Shaping a minibinder against YbeY

A tyrosine sits on a helix of the endoribonuclease YbeY from Candidatus Wildermuthbacteria, offering both an aromatic ring and a hydroxyl group. The site around it includes leucines from the same helix, a phenylalanine and a methionine from a strand, and several charged side chains. This protein is our target, and the binder is a helical design of 76 residues.

Target sequence: MVEIRNTTKMRVPGAFLKALARKVFAKEKAKKRDVSVVFLKEKEAQALNKLYRGKTYVPNVLSFEMEELGLGEIVLCPKVISQDAKKYGITFKQELALVFVHGLLHLLGYSHKEIEKKSKQYV

Starting binder: MKKSEEKLEKIIEKVEEEAEKAANSDDEEIADKKAEVPKVYELVKKETDEELAKELAKIFFRLLIKFAQLLAEMEQ

Backbone model:
């Protein structure tokens, strides 16, 4: 199950993200997971990155898991994703999809190298 | 020990560190979340009923996010 909360003023394509998550879980043959997705403002995402990783930069995505309970939390900063999309010459929706799939694969336990290879098939 | 538990325990330590810095600010809501975040995490660890543990873990994540939002508000 995927639940989405948006605490920002930016519009986000929630139905698209839910459909993308279903596709990823089905294709990776993932066990049933409960995933919460939260969109945060830049300063809020930054504060969470300090708590989680001890880093001070504003992240585009953070992922948290309690594997024993089959729970995952994905935090997204839509402003950073929008800025990155412009930098790469792609749409917000395209960059969001790449970043979100990266977060999902991370929750499923794949290494960073595996994620780089696998994520291409979903976007 | 599981990797996810190690990460969460380090986050709890960081919550305590950041809350100590904020204690000099007299922010009541940060003081409340300082106590609540680790308490709820301990309840998750103690709970043997899987369904209840999931509900407590969801509460823990929401509290953690709220704490980060309060820190961001304070640092403006």
């Amino acid at each position: 199950m995927v639940e989405i909360r948006n605490t920002t003023k930016m519009r986000v394509p929630g139905a698209f993200l839910k459909a993308l998550a279903r596709k990823v879980f089905a294709k990776e043959k993932a066990k049933k997971r409960d995933v919460s997705v939260v969109f945060l403002k830049e300063k809020e995402a930054q504060a969470l990155n300090k708590l989680y990783r001890g880093k001070t930069y504003v992240p585009n995505v953070l992922s948290f898991e309690m594997e024993e309970l089959g729970l995952g939390e994905i935090v997204l900063c839509p402003k950073v994703i929008s800025q990155d999309a412009k930098k790469y010459g792609i749409t917000f929706k395209q960059e969001l999809a790449l970043v979100f799939v990266h977060g999902l694969l991370h929750l499923l336990g794949y290494s960073h190298k595996e994620i780089e290879k696998k994520s291409k098939q979903y976007v | 020990m599981k990797k996810s538990e190690e990460k969460l325990e380090k986050i709890i330590e960081k919550v305590e560190e950041e809350a100590e810095k904020a204690a000099n600010s007299d922010d009541e809501e940060i003081a409340d979340k300082k106590a609540e975040v680790p308490k709820v995490y301990e309840l998750v660890k103690k709970e043997t009923d899987e369904e209840l543990a999931k509900e407590l873990a969801k509460i823990f994540f929401r509290l953690l996010i709220k704490f980060a939002q309060l820190l961001a508000e304070m640092e403006q």

Every structure and outcome here is a computed prediction, and none has been tested in the lab.

At the start, the binder's helices 1 and 3 cover that tyrosine, Y52, along with target L48, L51, F64 and M66, while helix 2 also reaches M66. A script makes each variant by swapping residues in the incumbent, the best design so far. Swap positions always refer to the binder.

Does L to I at position 64 improve binding to the target?

Prediction: Yes, and the variant becomes the incumbent. On helix 3, the leucine rests against target L48, whereas the isoleucine only grazes L48, L51 and Y52. Binder V44 also loses target M66. Isoleucine is equally large but branches closer to the backbone; these lighter contacts do not explain its advantage.

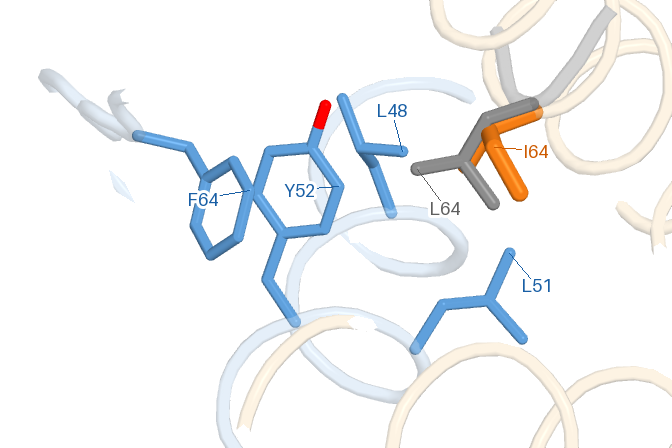
L to I at position 64, with the old side chain gray, the new one orange, and target L48, L51, Y52 and F64 blue. Throughout, dashed lines are the polar contacts of just the one model drawn; the text follows the consensus of the predictions, so the two can differ.

Suppose A to Y at position 19 is introduced. What happens to binding?

Prediction: It likely improves, and the swap stays. Neither residue at this helix 1 position keeps contact with the target, so the effect is presumably indirect. Binder S4 gains a hydrogen bond to target E68, binder K58 a salt bridge to target D34, and binder I65 a contact with target L48. Binder A53 and K54 ease off target L69.

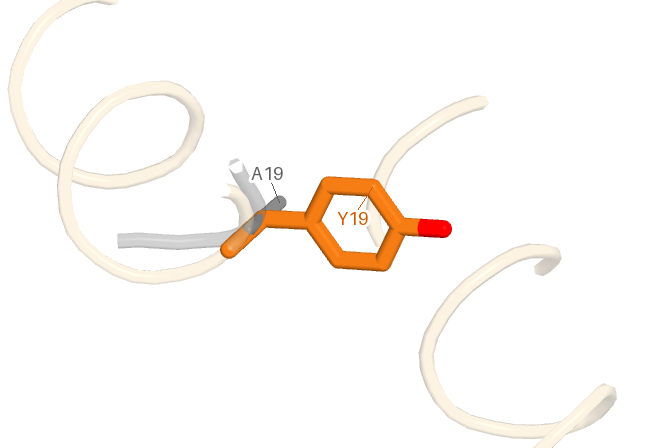
A to Y at position 19, with no target residue near enough to draw.

Is the variant with K to E at position 3, L to A at position 8 and A to R at position 53 a gain, a loss or neutral?

Prediction: A loss, so the incumbent stands. Binder K3 and L8 touch the target lightly, and their replacements make no lasting contact. The new R53 leans on target E68, but binder K58 loses target D34 and L71, and binder F61 loses target F64. These losses may outweigh the new contacts.

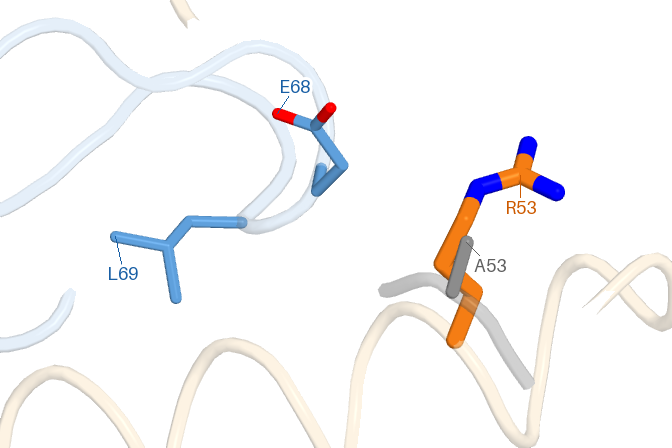
A to R at position 53, beside target E68 and L69.

Do K to A at position 2, K to P at position 3 and K to Y at position 54 improve binding?

Prediction: No, they make it far worse. The variant cannot be placed reliably on the target. In the incumbent, K2 and K3 skim target E68, while binder K54 pairs with target D34 and lies against L71. Tyrosine cannot supply that positive charge, and proline may disturb helix 1, but neither is tested alone.

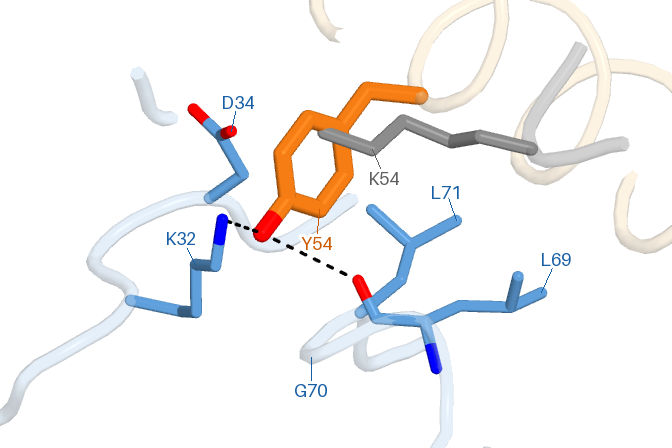
K to Y at position 54, near target D34, L69 and L71.

What happens to binding with K to M at position 7, E to D at position 18 and A to F at position 53?

Prediction: It probably weakens greatly, and no dependable arrangement emerges. Binder K7 normally lies on target F64 and forms a salt bridge with E65, which methionine cannot do. Aspartate may fall short of target K50 and L51, where binder E18 rests, and phenylalanine adds bulk beside target L69. Any of these could contribute.

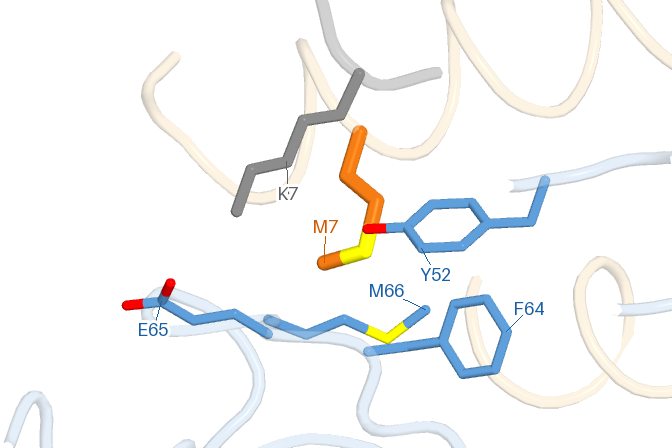
K to M at position 7, with target Y52, F64, E65 and M66.

Gain, loss or neutral: K to Y at position 3, V to Y at position 15 and A to W at position 68?

Prediction: A large loss, with the binder's placement left uncertain. Binder K3 is peripheral, but V15 sits against target L51, and binder A68 fits against target A47 and L48. Large rings in place of these small side chains plausibly hold the helices away from the target.

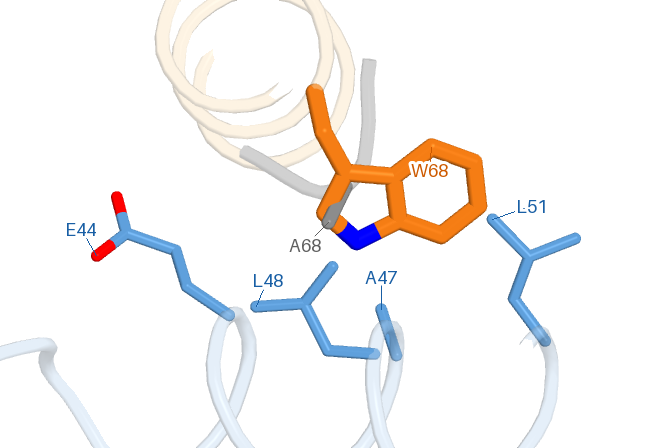
A to W at position 68, facing target E44, A47, L48 and L51.

Do S to T at position 4, K to N at position 14 and E to A at position 75 improve binding?

Prediction: Yes, and all three carry forward. Like the serine, T4 touches target M66 and hydrogen bonds to E68. Binder N14 stays against target L51 and adds hydrogen bonding to the backbone of K50 and L51, a job that suits its short amide side chain. Binder I64 settles onto target L51 and Y52, while position 75 gives up its salt bridge to target K50. The credit belongs to the set.

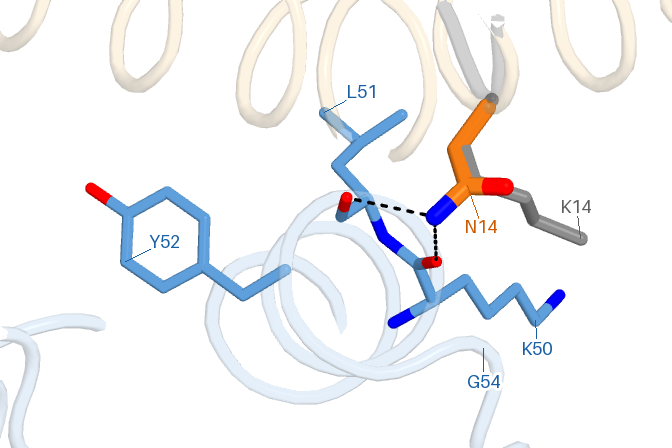
K to N at position 14, with target K50, L51, Y52 and G54.

Suppose the binder takes L to A at position 8, N to L at position 14 and I to F at position 65. How does binding respond?

Prediction: It probably weakens sharply, leaving no trustworthy model of the complex. Alanine shortens a side chain that covers target F64 and M66, and leucine lacks the amide that bonds to the target backbone. Phenylalanine may crowd target V38 and L48, where binder I65 sits.

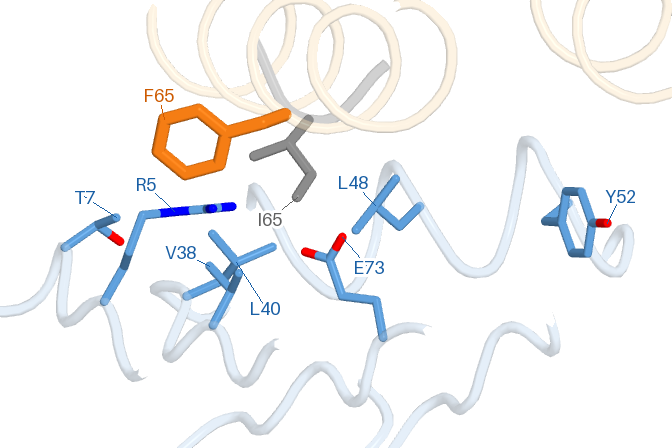
I to F at position 65, among target V38, L40, L48 and their neighbours.

Do N to F at position 14, K to S at position 39 and I to A at position 64 amount to a gain, a loss or no change?

Prediction: A large loss, and the variant finds no convincing position. Binder K39, on helix 2, has no regular target partner. The likelier causes are removing the N14 amide and shrinking I64, which covers target L51 and Y52.

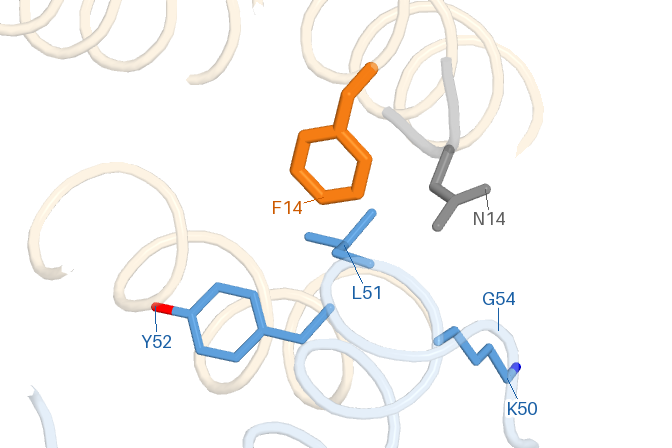
N to F at position 14, with the variant laid onto the incumbent's pose, near target K50, L51 and Y52.

Is binding improved by T to S at position 4, N to H at position 14 and Q to F at position 69?

Prediction: No, it is far worse, and the new contacts cannot be read with confidence. Serine makes the same contacts as threonine in an earlier incumbent, which points toward the other swaps. Histidine may not match asparagine's hydrogen bond geometry, and phenylalanine puts a nonpolar ring where binder Q69 meets the charged target E44.

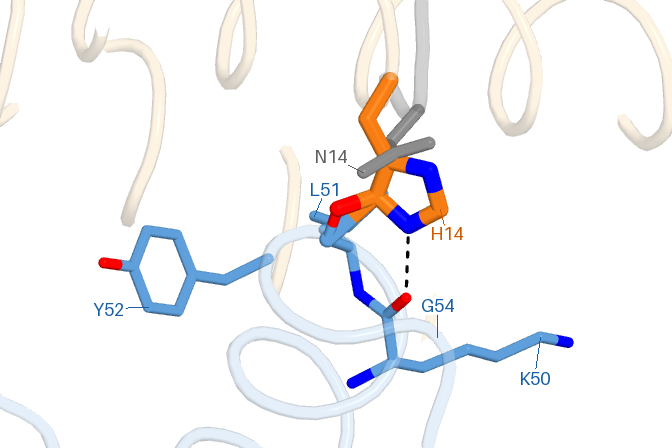
N to H at position 14, beside target K50, L51, Y52 and G54.

What would K to G at position 7, E to K at position 18 and I to R at position 64 do to binding?

Prediction: They would probably weaken it greatly. The binder shifts: position 7 lets go of target F64 and E65, and position 18 of target K50 and L51. The new R64 lies on target Y52 and F64 and forms a salt bridge with E73, but binder M1 loses target E68 and L69. The added charge pair apparently cannot make up for a loosened helix 1.

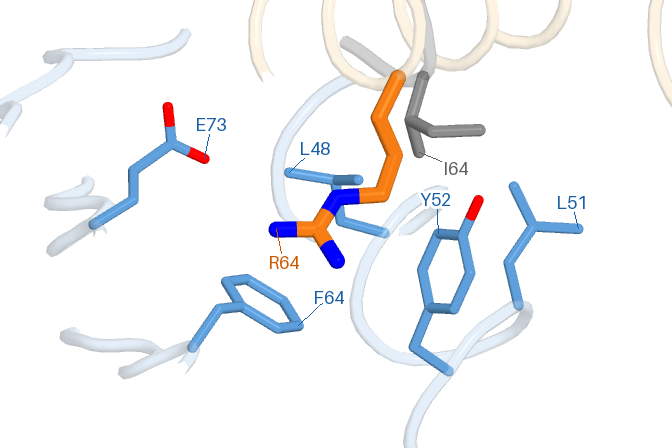
I to R at position 64, with target L51, Y52, F64 and E73.

Is the variant with E to K at position 50, L to K at position 52 and F to L at position 61 a gain, a loss or neutral?

Prediction: A gain, and it becomes the incumbent. L61 keeps the phenylalanine's contacts with target Y52, F64, M66 and E73, dropping L71, and binder I65 now reaches target L40. Position 50 still only brushes target E68 and L69, and position 52 stays clear. Leucine may fit more easily, or the lysines may complement this acidic region; the variant cannot separate the two ideas.

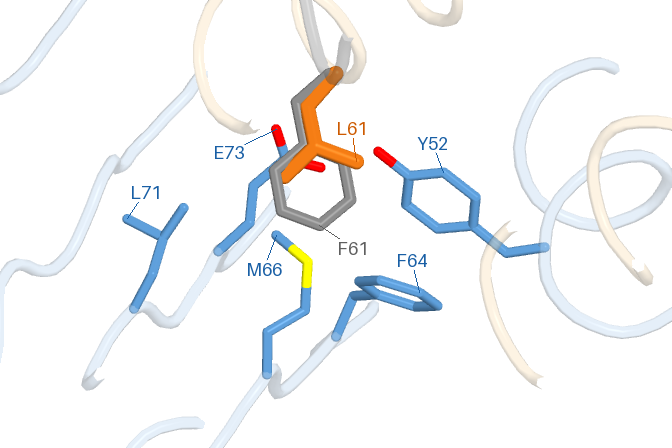
F to L at position 61, among target Y52, F64, M66, L71 and E73.

Do L to A at position 61, I to M at position 64 and A to Q at position 68 improve binding?

Prediction: No, they make it far worse. The binder adopts a different pose. Position 61 loses all its target partners, position 68 leaves target A47 and L48, and M64 keeps target L51 but not Y52. Reshaping this much of helix 3 probably spoils its fit to the nonpolar patch.

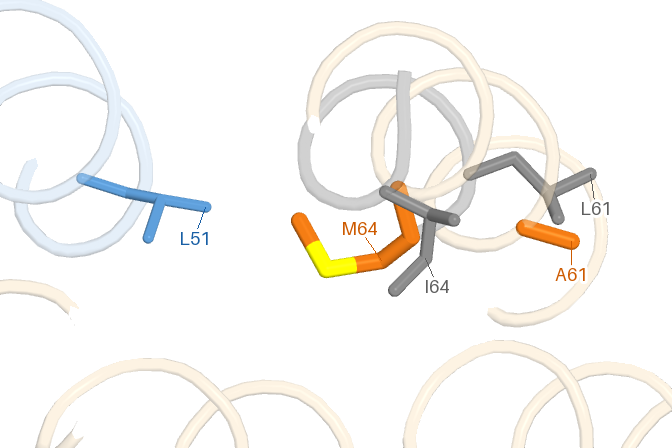
L to A at position 61 and I to M at position 64, with the incumbent laid onto the variant's pose, near target L51.

Suppose I to V at position 11, I to T at position 65 and F to L at position 67 are introduced. What happens to binding?

Prediction: It probably falls steeply. V11 still meets target Y52 and F64, but the more polar T65 keeps target L40 while losing V38 and L48, and binder L67 hardly reaches target L51. The binder shifts, and its M1 and T4 lose contacts. Each swap removes bulk, so the interface may be underfilled.

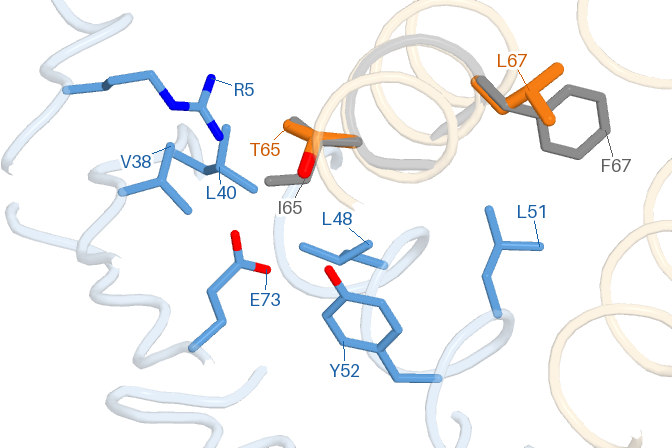
I to T at position 65 and F to L at position 67, with target V38, L40, L48 and L51.

Gain, loss or neutral: K to M at position 50?

Prediction: Neutral, so the lysine stays. Both side chains merely skim target E68 and L69. This suggests that a positive charge here contributes little by itself.

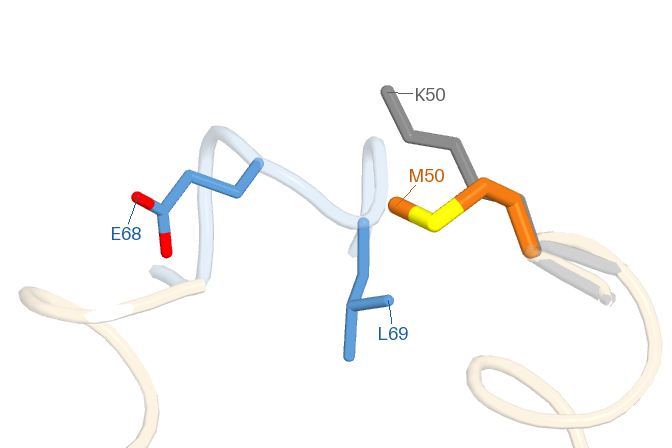
K to M at position 50, near target E68 and L69.

Does K to R at position 2 improve binding?

Prediction: No, it is roughly neutral, and the incumbent stands. Arginine preserves both the charge and the glancing contact with target E68, so the interface hardly changes.

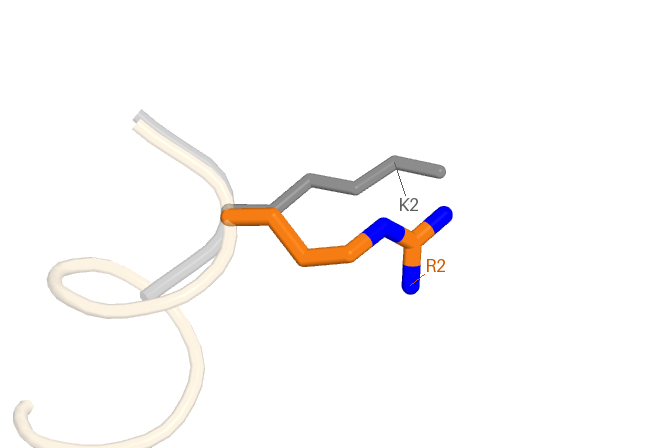
K to R at position 2, with no target residue close enough to show.

What happens to binding with I to Y at position 11?

Prediction: It probably weakens greatly. The isoleucine spans target Y52 and F64, whereas the tyrosine leaves F64 for L48, L51 and Y52. Some contacts appear elsewhere, but binder M1 loses target E68 and L69, and binder T4 loses target M66. This swap acts alone, and its larger ring seems to disturb the seating of helix 1.

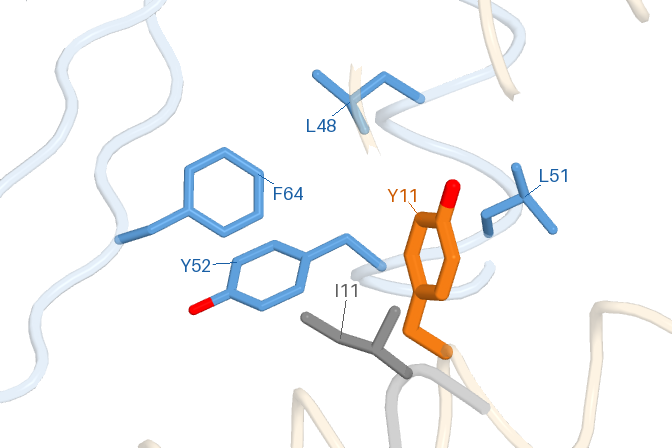
I to Y at position 11, among target L48, L51, Y52 and F64.

Is A to V at position 57 a gain, a loss or neutral?

Prediction: Neutral, so the alanine stays. Valine keeps target M66 and adds L69 and L71, and binder Q69 gains a hydrogen bond to target T7. However, binder L8 comes away from target F64 and M66, so the changes may cancel out.

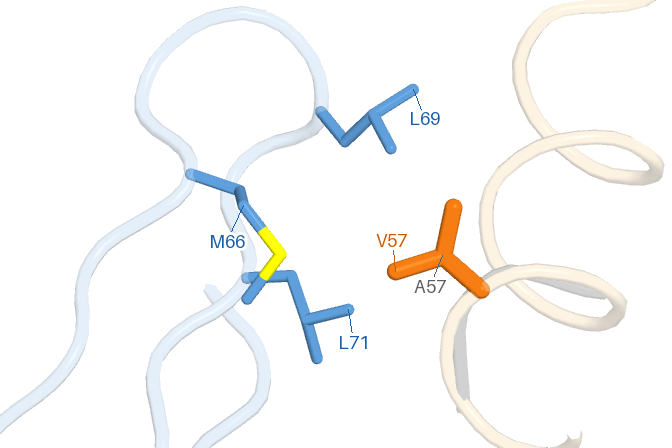
A to V at position 57, with target M66, L69 and L71.

Does K to N at position 2 improve binding?

Prediction: No, it is about the same, and the swap is not kept. Asparagine rests more fully on target E68 than lysine does, but binder M1 loses target E68 and L69, and binder L8 loses target M66. Closer contact at this edge brings no evident benefit.

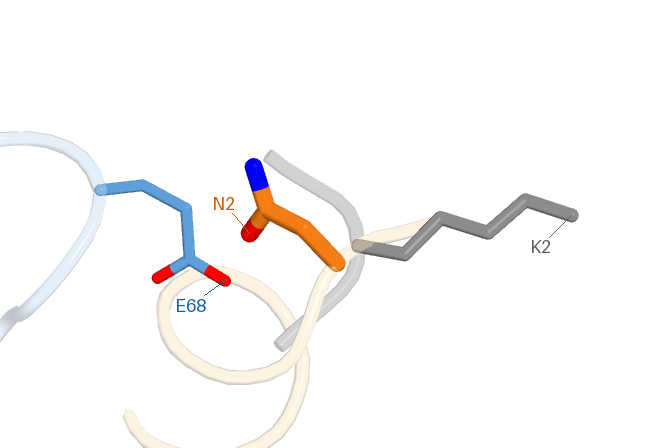
K to N at position 2, beside target E68.

The best design overall is the last incumbent, which is predicted to bind far better than the start. Helix 1 carries S to T at position 4, K to N at position 14 and A to Y at position 19. Helix 3 carries E to K at position 50, L to K at position 52, F to L at position 61, L to I at position 64 and E to A at position 75.

Final binder: MKKTEEKLEKIIENVEEEYEKAANSDDEEIADKKAEVPKVYELVKKETDKEKAKELAKIFLRLIIKFAQLLAEMAQ

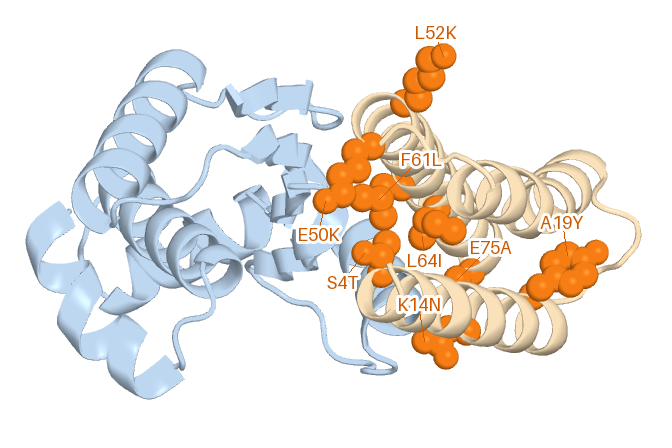
The final complex, with the target pale blue, the binder pale orange, and side chains that differ from the start as orange spheres.

The predictions favor a core of medium-sized aliphatic side chains. Binder I11 and L61 share target Y52 and F64, binder I64 covers target L51 and Y52, and binder I65 fits against target V38, L40 and L48. Binder L8 and F67 extend this nonpolar surface, while a small alanine at position 68 sits close to target A47 and L48.

Around that core, the favored design has well-placed polar groups: a hydroxyl at position 4 for target E68, a lysine at position 7 for target E65, an asparagine at position 14 for the backbone of target L51, and lysines at positions 54 and 58 for target D34. Most of these preferences, in core and rim alike, are inferred from contacts and grouped swaps. Only I64 and Y19 show a predicted benefit alone, and Y19 does so without a lasting target contact. Positions 2, 50 and 57 tolerate the single swaps tried.

The clearest thing to avoid is tyrosine at position 11. The predictions also disfavor combinations that put large rings at positions 15, 65 or 68, shrink the core side chains, place a charge at position 64, or remove the polar groups at positions 7, 14 and 54.